Side-chain preferences of a minibinder against a DUF1579 protein

The starting design is a 63-residue minibinder modeled against a DUF1579 domain-containing protein from Pseudomonadota. All structures and binding effects described here are computed, and none has been tested experimentally.

Target sequence: MRILLPLLLLSSSAVQAQAVAALQPMAFLAGHCWKGEFPGGRQTDEHCFQWLYGGKMLRDVHTVRSPGKPDYVGETTYYHDAAANQVAFLYVENSGGYSRGTMLPADGGLDFPATQYVGAGGKVLTYRVRWTPSGDAYEAHSEIQSGERWLPQFKLLLKKQ

Starting binder: DDDDFFMSEEQAKEFVKNFLDDDDDDDEEEDEDVLGFLTIYLPPEMRQLFRTLMKEYREKKKK

A model of the two together, with the target as the first chain:
Amino acid sequence: MRILLPLLLLSSSAVQAQAVAALQPMAFLAGHCWKGEFPGGRQTDEHCFQWLYGGKMLRDVHTVRSPGKPDYVGETTYYHDAAANQVAFLYVENSGGYSRGTMLPADGGLDFPATQYVGAGGKVLTYRVRWTPSGDAYEAHSEIQSGERWLPQFKLLLKKQ
Amino acid sequence: DDDDFFMSEEQAKEFVKNFLDDDDDDDEEEDEDVLGFLTIYLPPEMRQLFRTLMKEYREKKKK
């Protein structure tokens, strides 16, 4: 009589439940790089998202590559601001500028309400952003405030790599 | 519903006018910080377009 030992498959728990509840709307980004190419094919934008601290924060490292020029590098940390009960972010970039703002899930996408970019010398621009998922991609749409109007800064489709 | 990736030349002129009219201290180095962010996803020649527009607008204001 042959005794067959069953093969024990040690399954690890799904990692999708690591993120804090407030950051779940951004979970589809994590663990991937997303890349967009601007018209003319010369300039690219890459965003790479990583969970930090066991899913308590999300980091986006983004790089804009232009042939013949140094890379533009920035990073954004997303976190739950429990005191305000919202997702907040800090964006910094390699010229010494920064931006602080919030994220709201809305209509199947992510809204980044109007906030300021502050340059290293202290000058400011007011901007707003929306990210809209679309298949294995998302579209980023950014606008700059000018007087009482919103002017297009960019619209870019970023494909999962 | 046009698929504009960038503001038009007319919109850039509008932006420059509003930006420079709101700023009492015309420090060109501080403009470069803002232009870097504004044109982050634009071809290099677009940043030069904004520099040209700002220079032209400043000259008109001096009279």

The binder lies across the target's strands. Its first helix meets target Leu125, Ile144 and Leu151, while its second runs from target Lys123 past Tyr117 and Tyr127 toward Val64. The binder's N-terminal loop rests on target Pro39 and Lys155. Each mutant is built from, and compared with, the reference, meaning the best design so far.

(1) For Q11L+F37L, predicted binding strength shrinks sharply. Binder Leu11 still touches target Leu151, and Leu37 keeps target Tyr117 and Tyr127 while adding Leu125. The lost aromatic surface may matter, as may the disappearance of binder Asp31's salt bridge to target Lys123.

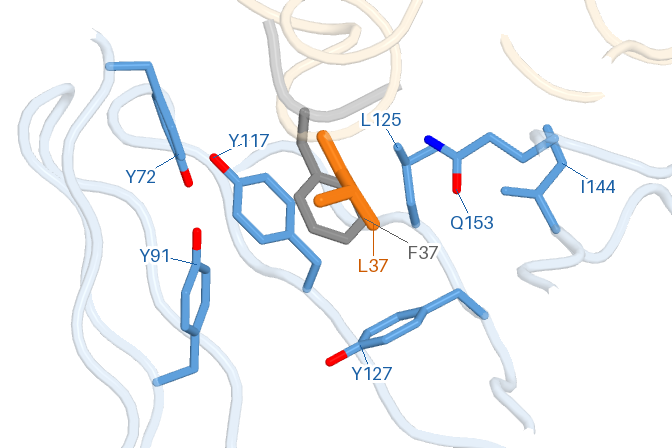
F37L near target Tyr117, Leu125 and Tyr127, with the old side chain gray, the new one orange and target residues blue. The close-ups each come from a single predicted structure, whose polar contacts are dashed; the discussion ignores those that don't recur across predictions.

(2) The V34E+L38Y mutant seems, in the model, to bind far less strongly than the reference. Binder Val34 lay against target Lys123 and Leu125, whereas glutamate only grazes Gly121, plausibly because a charge suits that greasy site poorly. Binder Tyr38 reaches target Leu125 but loses the backbone hydrogen bond to Gln153.

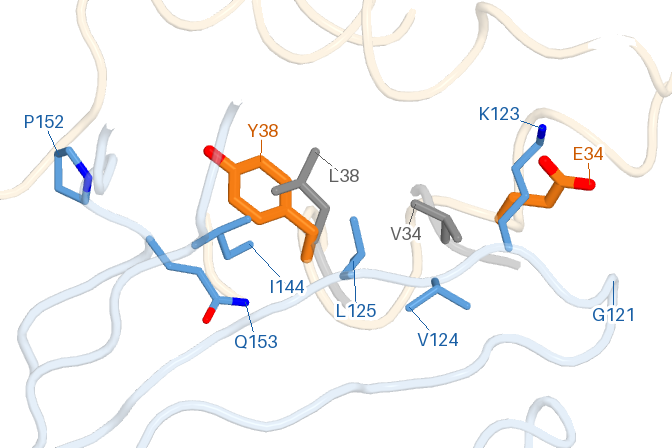
V34E+L38Y among target Lys123, Leu125, Ile144 and Gln153.

(3) Given L38W+Y41E, the model expects greatly diminished binding. Binder Trp38 touches more of the target than leucine did. Glu41, however, gives up tyrosine's contact with target Val64 and puts a negative charge beside Asp45, a likely source of repulsion.

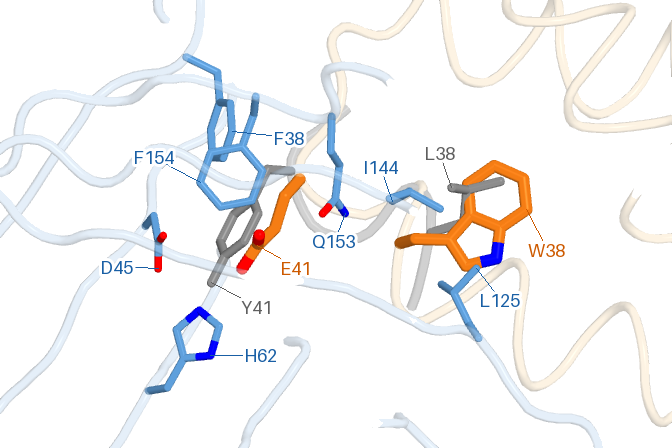
L38W+Y41E beside target Asp45, His62, Ile144 and Phe154.

(4) With D23N+F37W, predicted binding goes up. Binder Trp37 retains target Tyr117 and Tyr127 and extends to Leu125 and Ile144, suggesting that the larger ring covers this hydrophobic patch better. Asn23 forfeits a salt bridge to target Lys123. Both mutations pass into the new reference, their contributions unseparated.

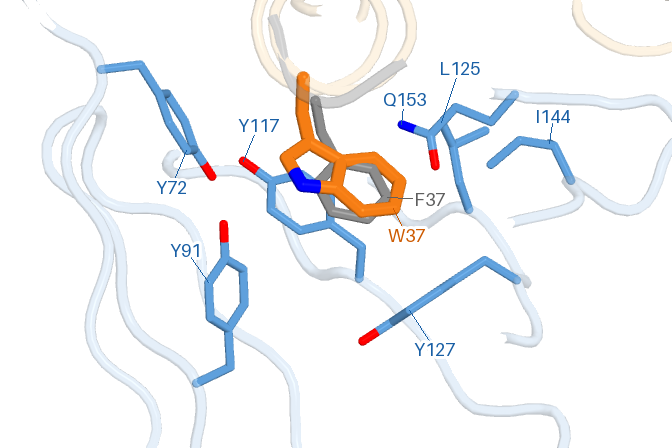
F37W among target Tyr117, Leu125, Tyr127 and Ile144.

(5) For E14L+F19L, computed binding strength falls steeply. Binder Glu14 loses its salt bridge to target Arg149, and Leu19 scarcely reaches target Leu125, where phenylalanine covered both that residue and Lys123. The first helix thus appears to lose two anchors.

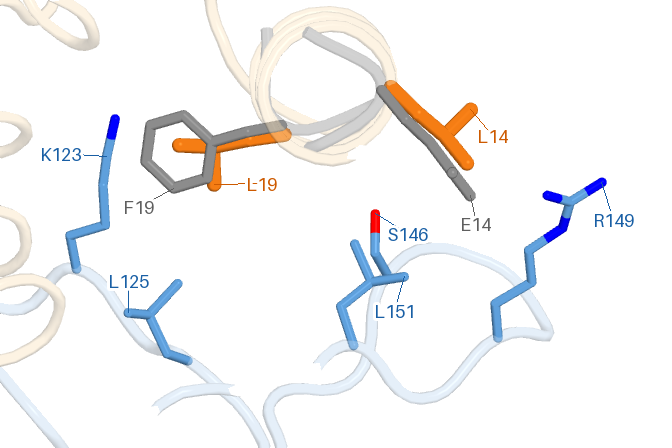
E14L+F19L near target Lys123, Leu125 and Arg149.

(6) The F6Y+P43A mutant is predicted to bind less strongly than the reference. Binder Tyr6 trades target Phe38 for Phe154 and a hydrogen bond to the Lys155 backbone, but neighboring Phe5 and Met7 lose their backbone bonds to the target. Binder position 43 contributes little contact either way.

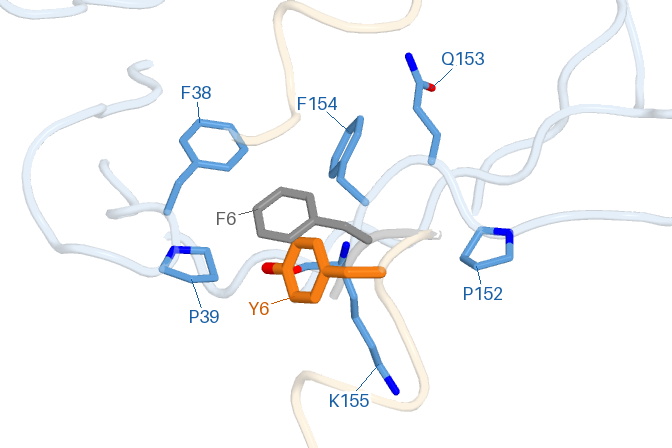
F6Y beside target Phe38, Pro39, Phe154 and Lys155.

(7) Given F6Q+L38H, expected binding is much diminished. Binder Gln6 abandons target Phe38 and Pro39, and His38 hydrogen-bonds to target Gln153 but leaves Ile144. The binder shifts as a whole, perhaps because two hydrophobic contact points have turned polar.

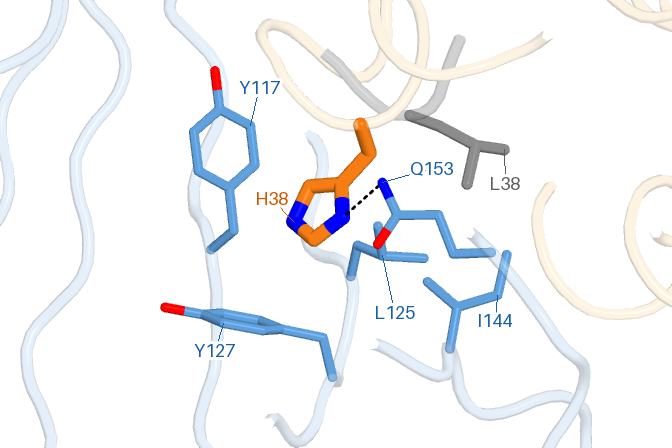
L38H among target Tyr117, Leu125, Ile144 and Gln153.

(8) With V34I+Y41F, predicted binding stays about level, and the reference stands. Binder Ile34 keeps all of valine's contacts. Phe41 retains tyrosine's packing without the hydrogen bond to target His62, which suggests that the hydroxyl is dispensable.

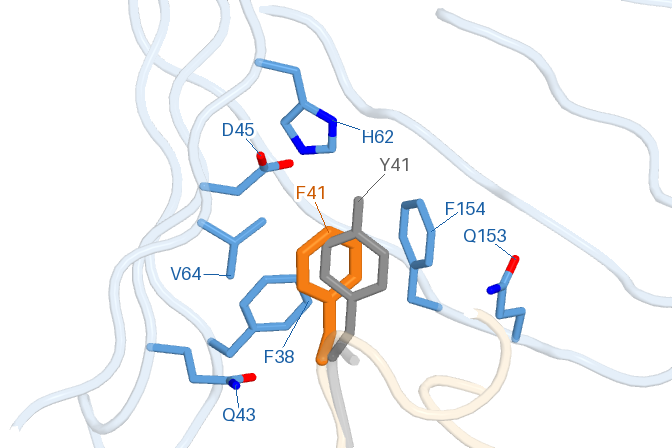
Y41F beside target Asp45, His62, Val64 and Phe154.

(9) For F6Y+V34A, modeled binding strength shrinks. Binder Tyr6 again lacks the contact with target Phe38, and Phe5 again loses its backbone bond to target Lys155. Ala34 no longer reaches target Tyr117 or Val124, probably being too small for the site.

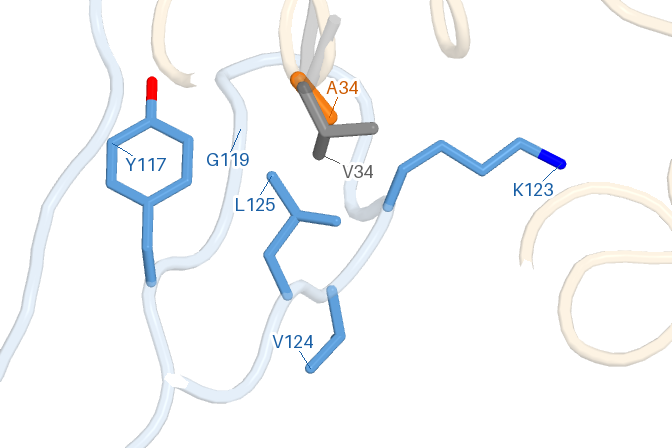
V34A near target Tyr117, Lys123, Val124 and Leu125.

(10) The Q11T+D33L mutant appears in the model to bind less strongly than the reference. The shorter Thr11 keeps target Leu151 but loses Pro152. Binder Asp33 hydrogen-bonded to the backbone of target Gly121, which a leucine side chain cannot do, and only contact with Ala120 remains.

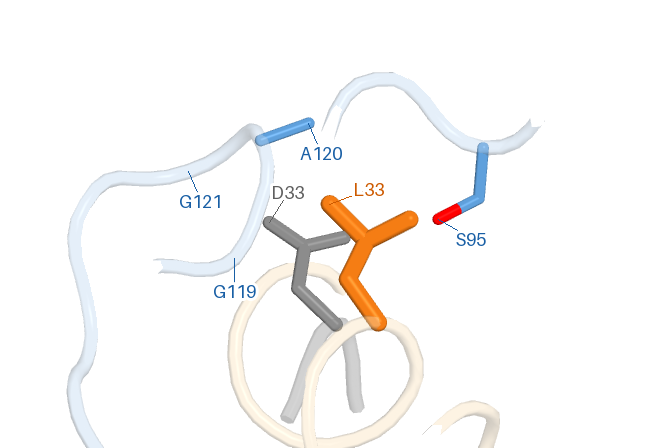
D33L beside target Gly119, Ala120 and Gly121.

(11) Given F5M+R47Q, the model expects essentially unaltered binding, so neither mutation is kept. Binder Met5 preserves the contact with target Pro39 and the backbone bond to Lys155. Gln47 replaces a like-charge approach to target Lys69 with a hydrogen bond, without evident net benefit.

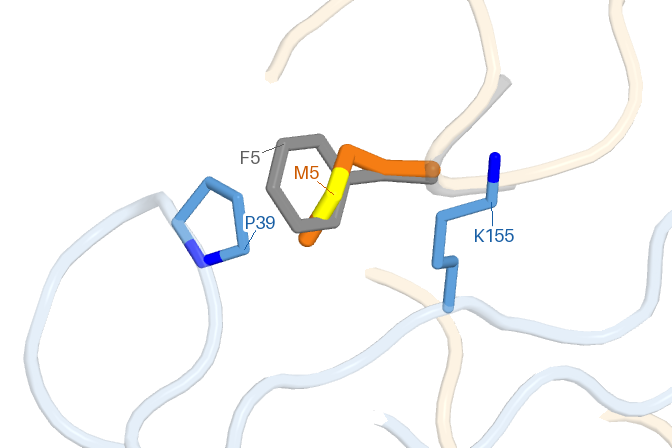
F5M beside target Pro39 and Lys155.

(12) With M7W+V34L, predicted binding goes down. Binder Leu34 meets the same target residues as valine, and Trp7 adds target Leu151. However, binder Phe5 loses target Pro39 and its bond to Lys155, so the bulky indole may be unsettling the loop.

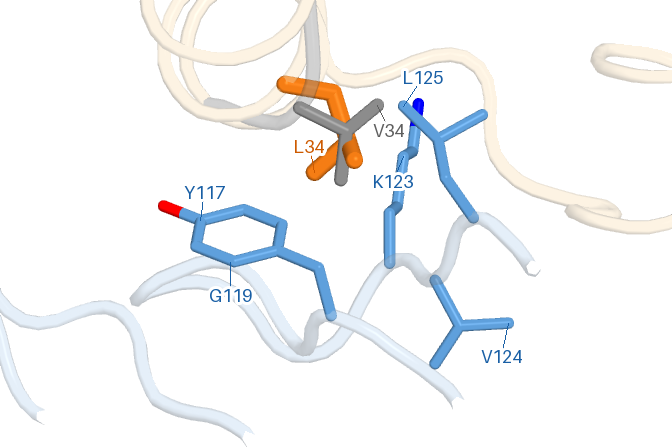
V34L among target Tyr117, Lys123, Val124 and Leu125.

(13) For E30A+Y41L, predicted binding strength grows, and this mutant becomes the reference. Binder Ala30 still meets target Gly121 and Lys123, while binder Asp25 and Asp27 gain polar contacts with that lysine. Leu41 keeps target Asp45, Val64 and Phe154 but gives up Phe38 and His62. A compact side chain may fit better here, though the contacts do not settle which mutation helps.

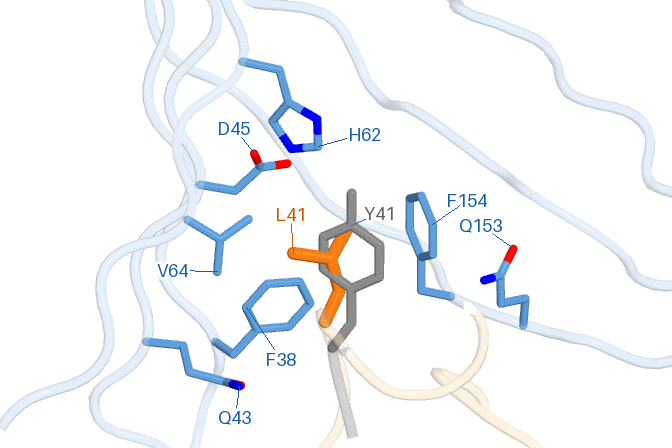
Y41L beside target Asp45, Val64 and Phe154.

(14) The F5V+N18D mutant is expected to bind about as strongly as the reference and is not retained. Binder Val5 loses target Pro39 but holds the backbone bond to Lys155. Asp18 maintains the hydrogen bond to target Ser146 and adds one to the Gly147 backbone.

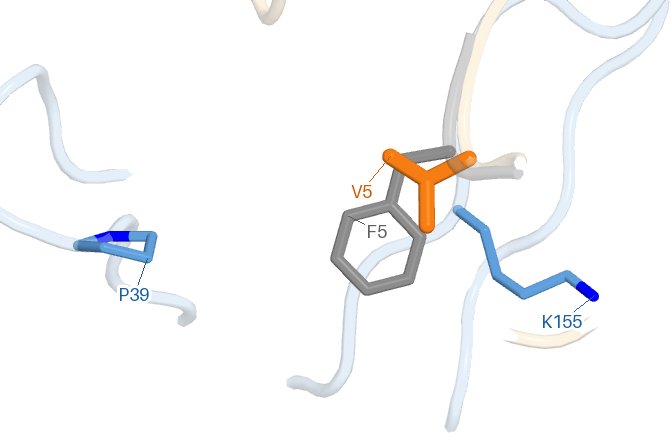
F5V near target Pro39 and Lys155.

(15) Given D27P+L38M, the model expects severely diminished binding. Binder Met38 reproduces leucine's contacts, which therefore explain little. Pro27 loses the backbone hydrogen bond to target Lys123, and its rigid ring may distort the loop. Binder Phe5 also loses its bond to target Lys155.

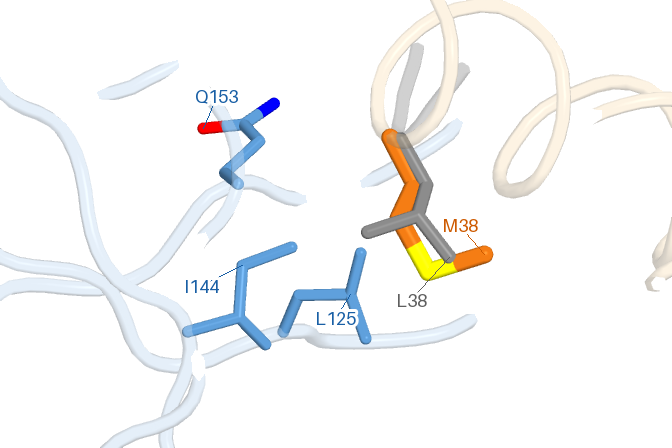
L38M among target Leu125, Ile144 and Gln153.

(16) With N23D+L41F, predicted binding goes down. Binder Asp23 recovers its salt bridge to target Lys123, although Phe19 and Asp27 lose their hold on that residue. Phe41 touches more of the target than leucine, including Phe38, His62 and Tyr72, so broader contact need not mean a better fit.

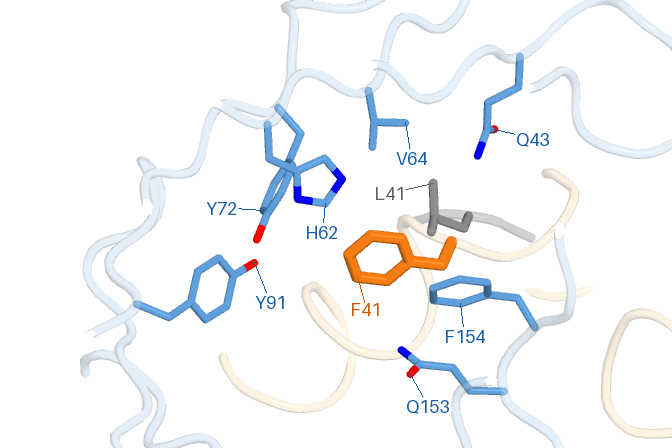
L41F among target His62, Val64, Tyr72 and Phe154.

(17) For A30Y+W37F, computed binding strength shrinks. Binder Tyr30 finds no partners beyond alanine's, while Phe37 withdraws from target Leu125 and Ile144. This supports a preference for tryptophan, although the paired change prevents firm attribution.

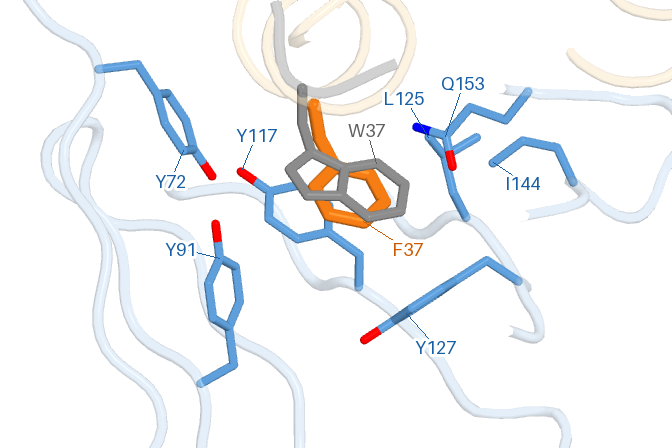
W37F near target Tyr117, Leu125, Tyr127 and Ile144.

(18) The D33E+L38I mutant is predicted to bind less strongly than the reference. Binder Glu33 hydrogen-bonds to the backbone of target Ala120 and Gly121 but leaves Gly119. Ile38 keeps leucine's contacts, yet neighboring Trp37 loses its packing against target Ile144 and Gln153, possibly because of the altered branching.

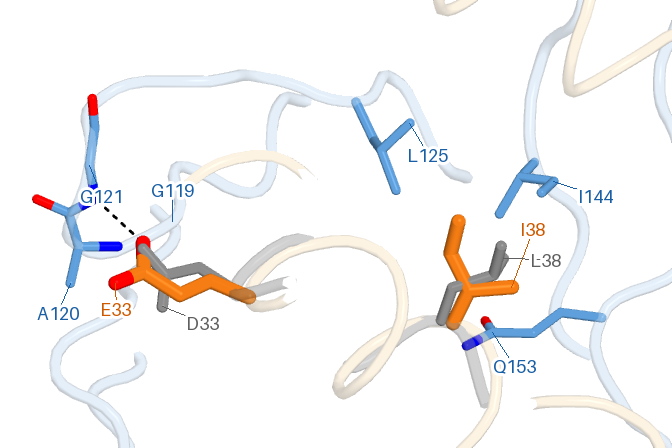
D33E+L38I near target Gly119, Ala120, Gly121 and Ile144.

The best design overall is mutant 13, which carries D23N+E30A+F37W+Y41L. Its interface is modeled with confidence, and it is predicted to bind more strongly than the starting design.

Final binder: DDDDFFMSEEQAKEFVKNFLDDNDDDDEEADEDVLGWLTILLPPEMRQLFRTLMKEYREKKKK

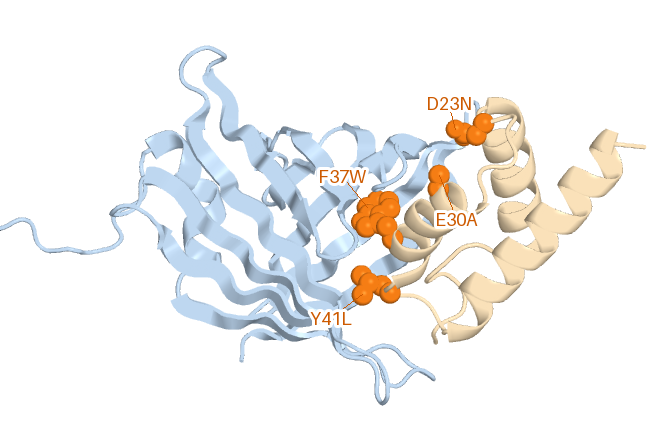
The final complex, with the target pale blue, the binder pale orange and side chains that differ from the start as orange spheres.

Because mutations were paired, the preferences at individual positions remain inferences. The predictions favor a hydrophobic center over target Tyr117, Leu125, Tyr127 and Ile144, supplied by binder Trp37, Leu38, valine or isoleucine at 34, and the rings of Phe15 and Phe19. Every mutant replacing Leu38 fares worse. At binder position 41, the predictions favor leucine against target Val64 and Phe154.

Around this center, they favor binder Glu14 opposite target Arg149, Asp33 at the target's Gly121 loop, and acidic neighbors for target Lys123, although binder positions 23 and 30 need no charge. Binder Phe6 and Met7 are best kept, whereas position 5 tolerates smaller hydrophobic residues that preserve its backbone bond to target Lys155. The predictions argue against acids at binder positions 34 and 41, proline at 27, and a smaller side chain at 37.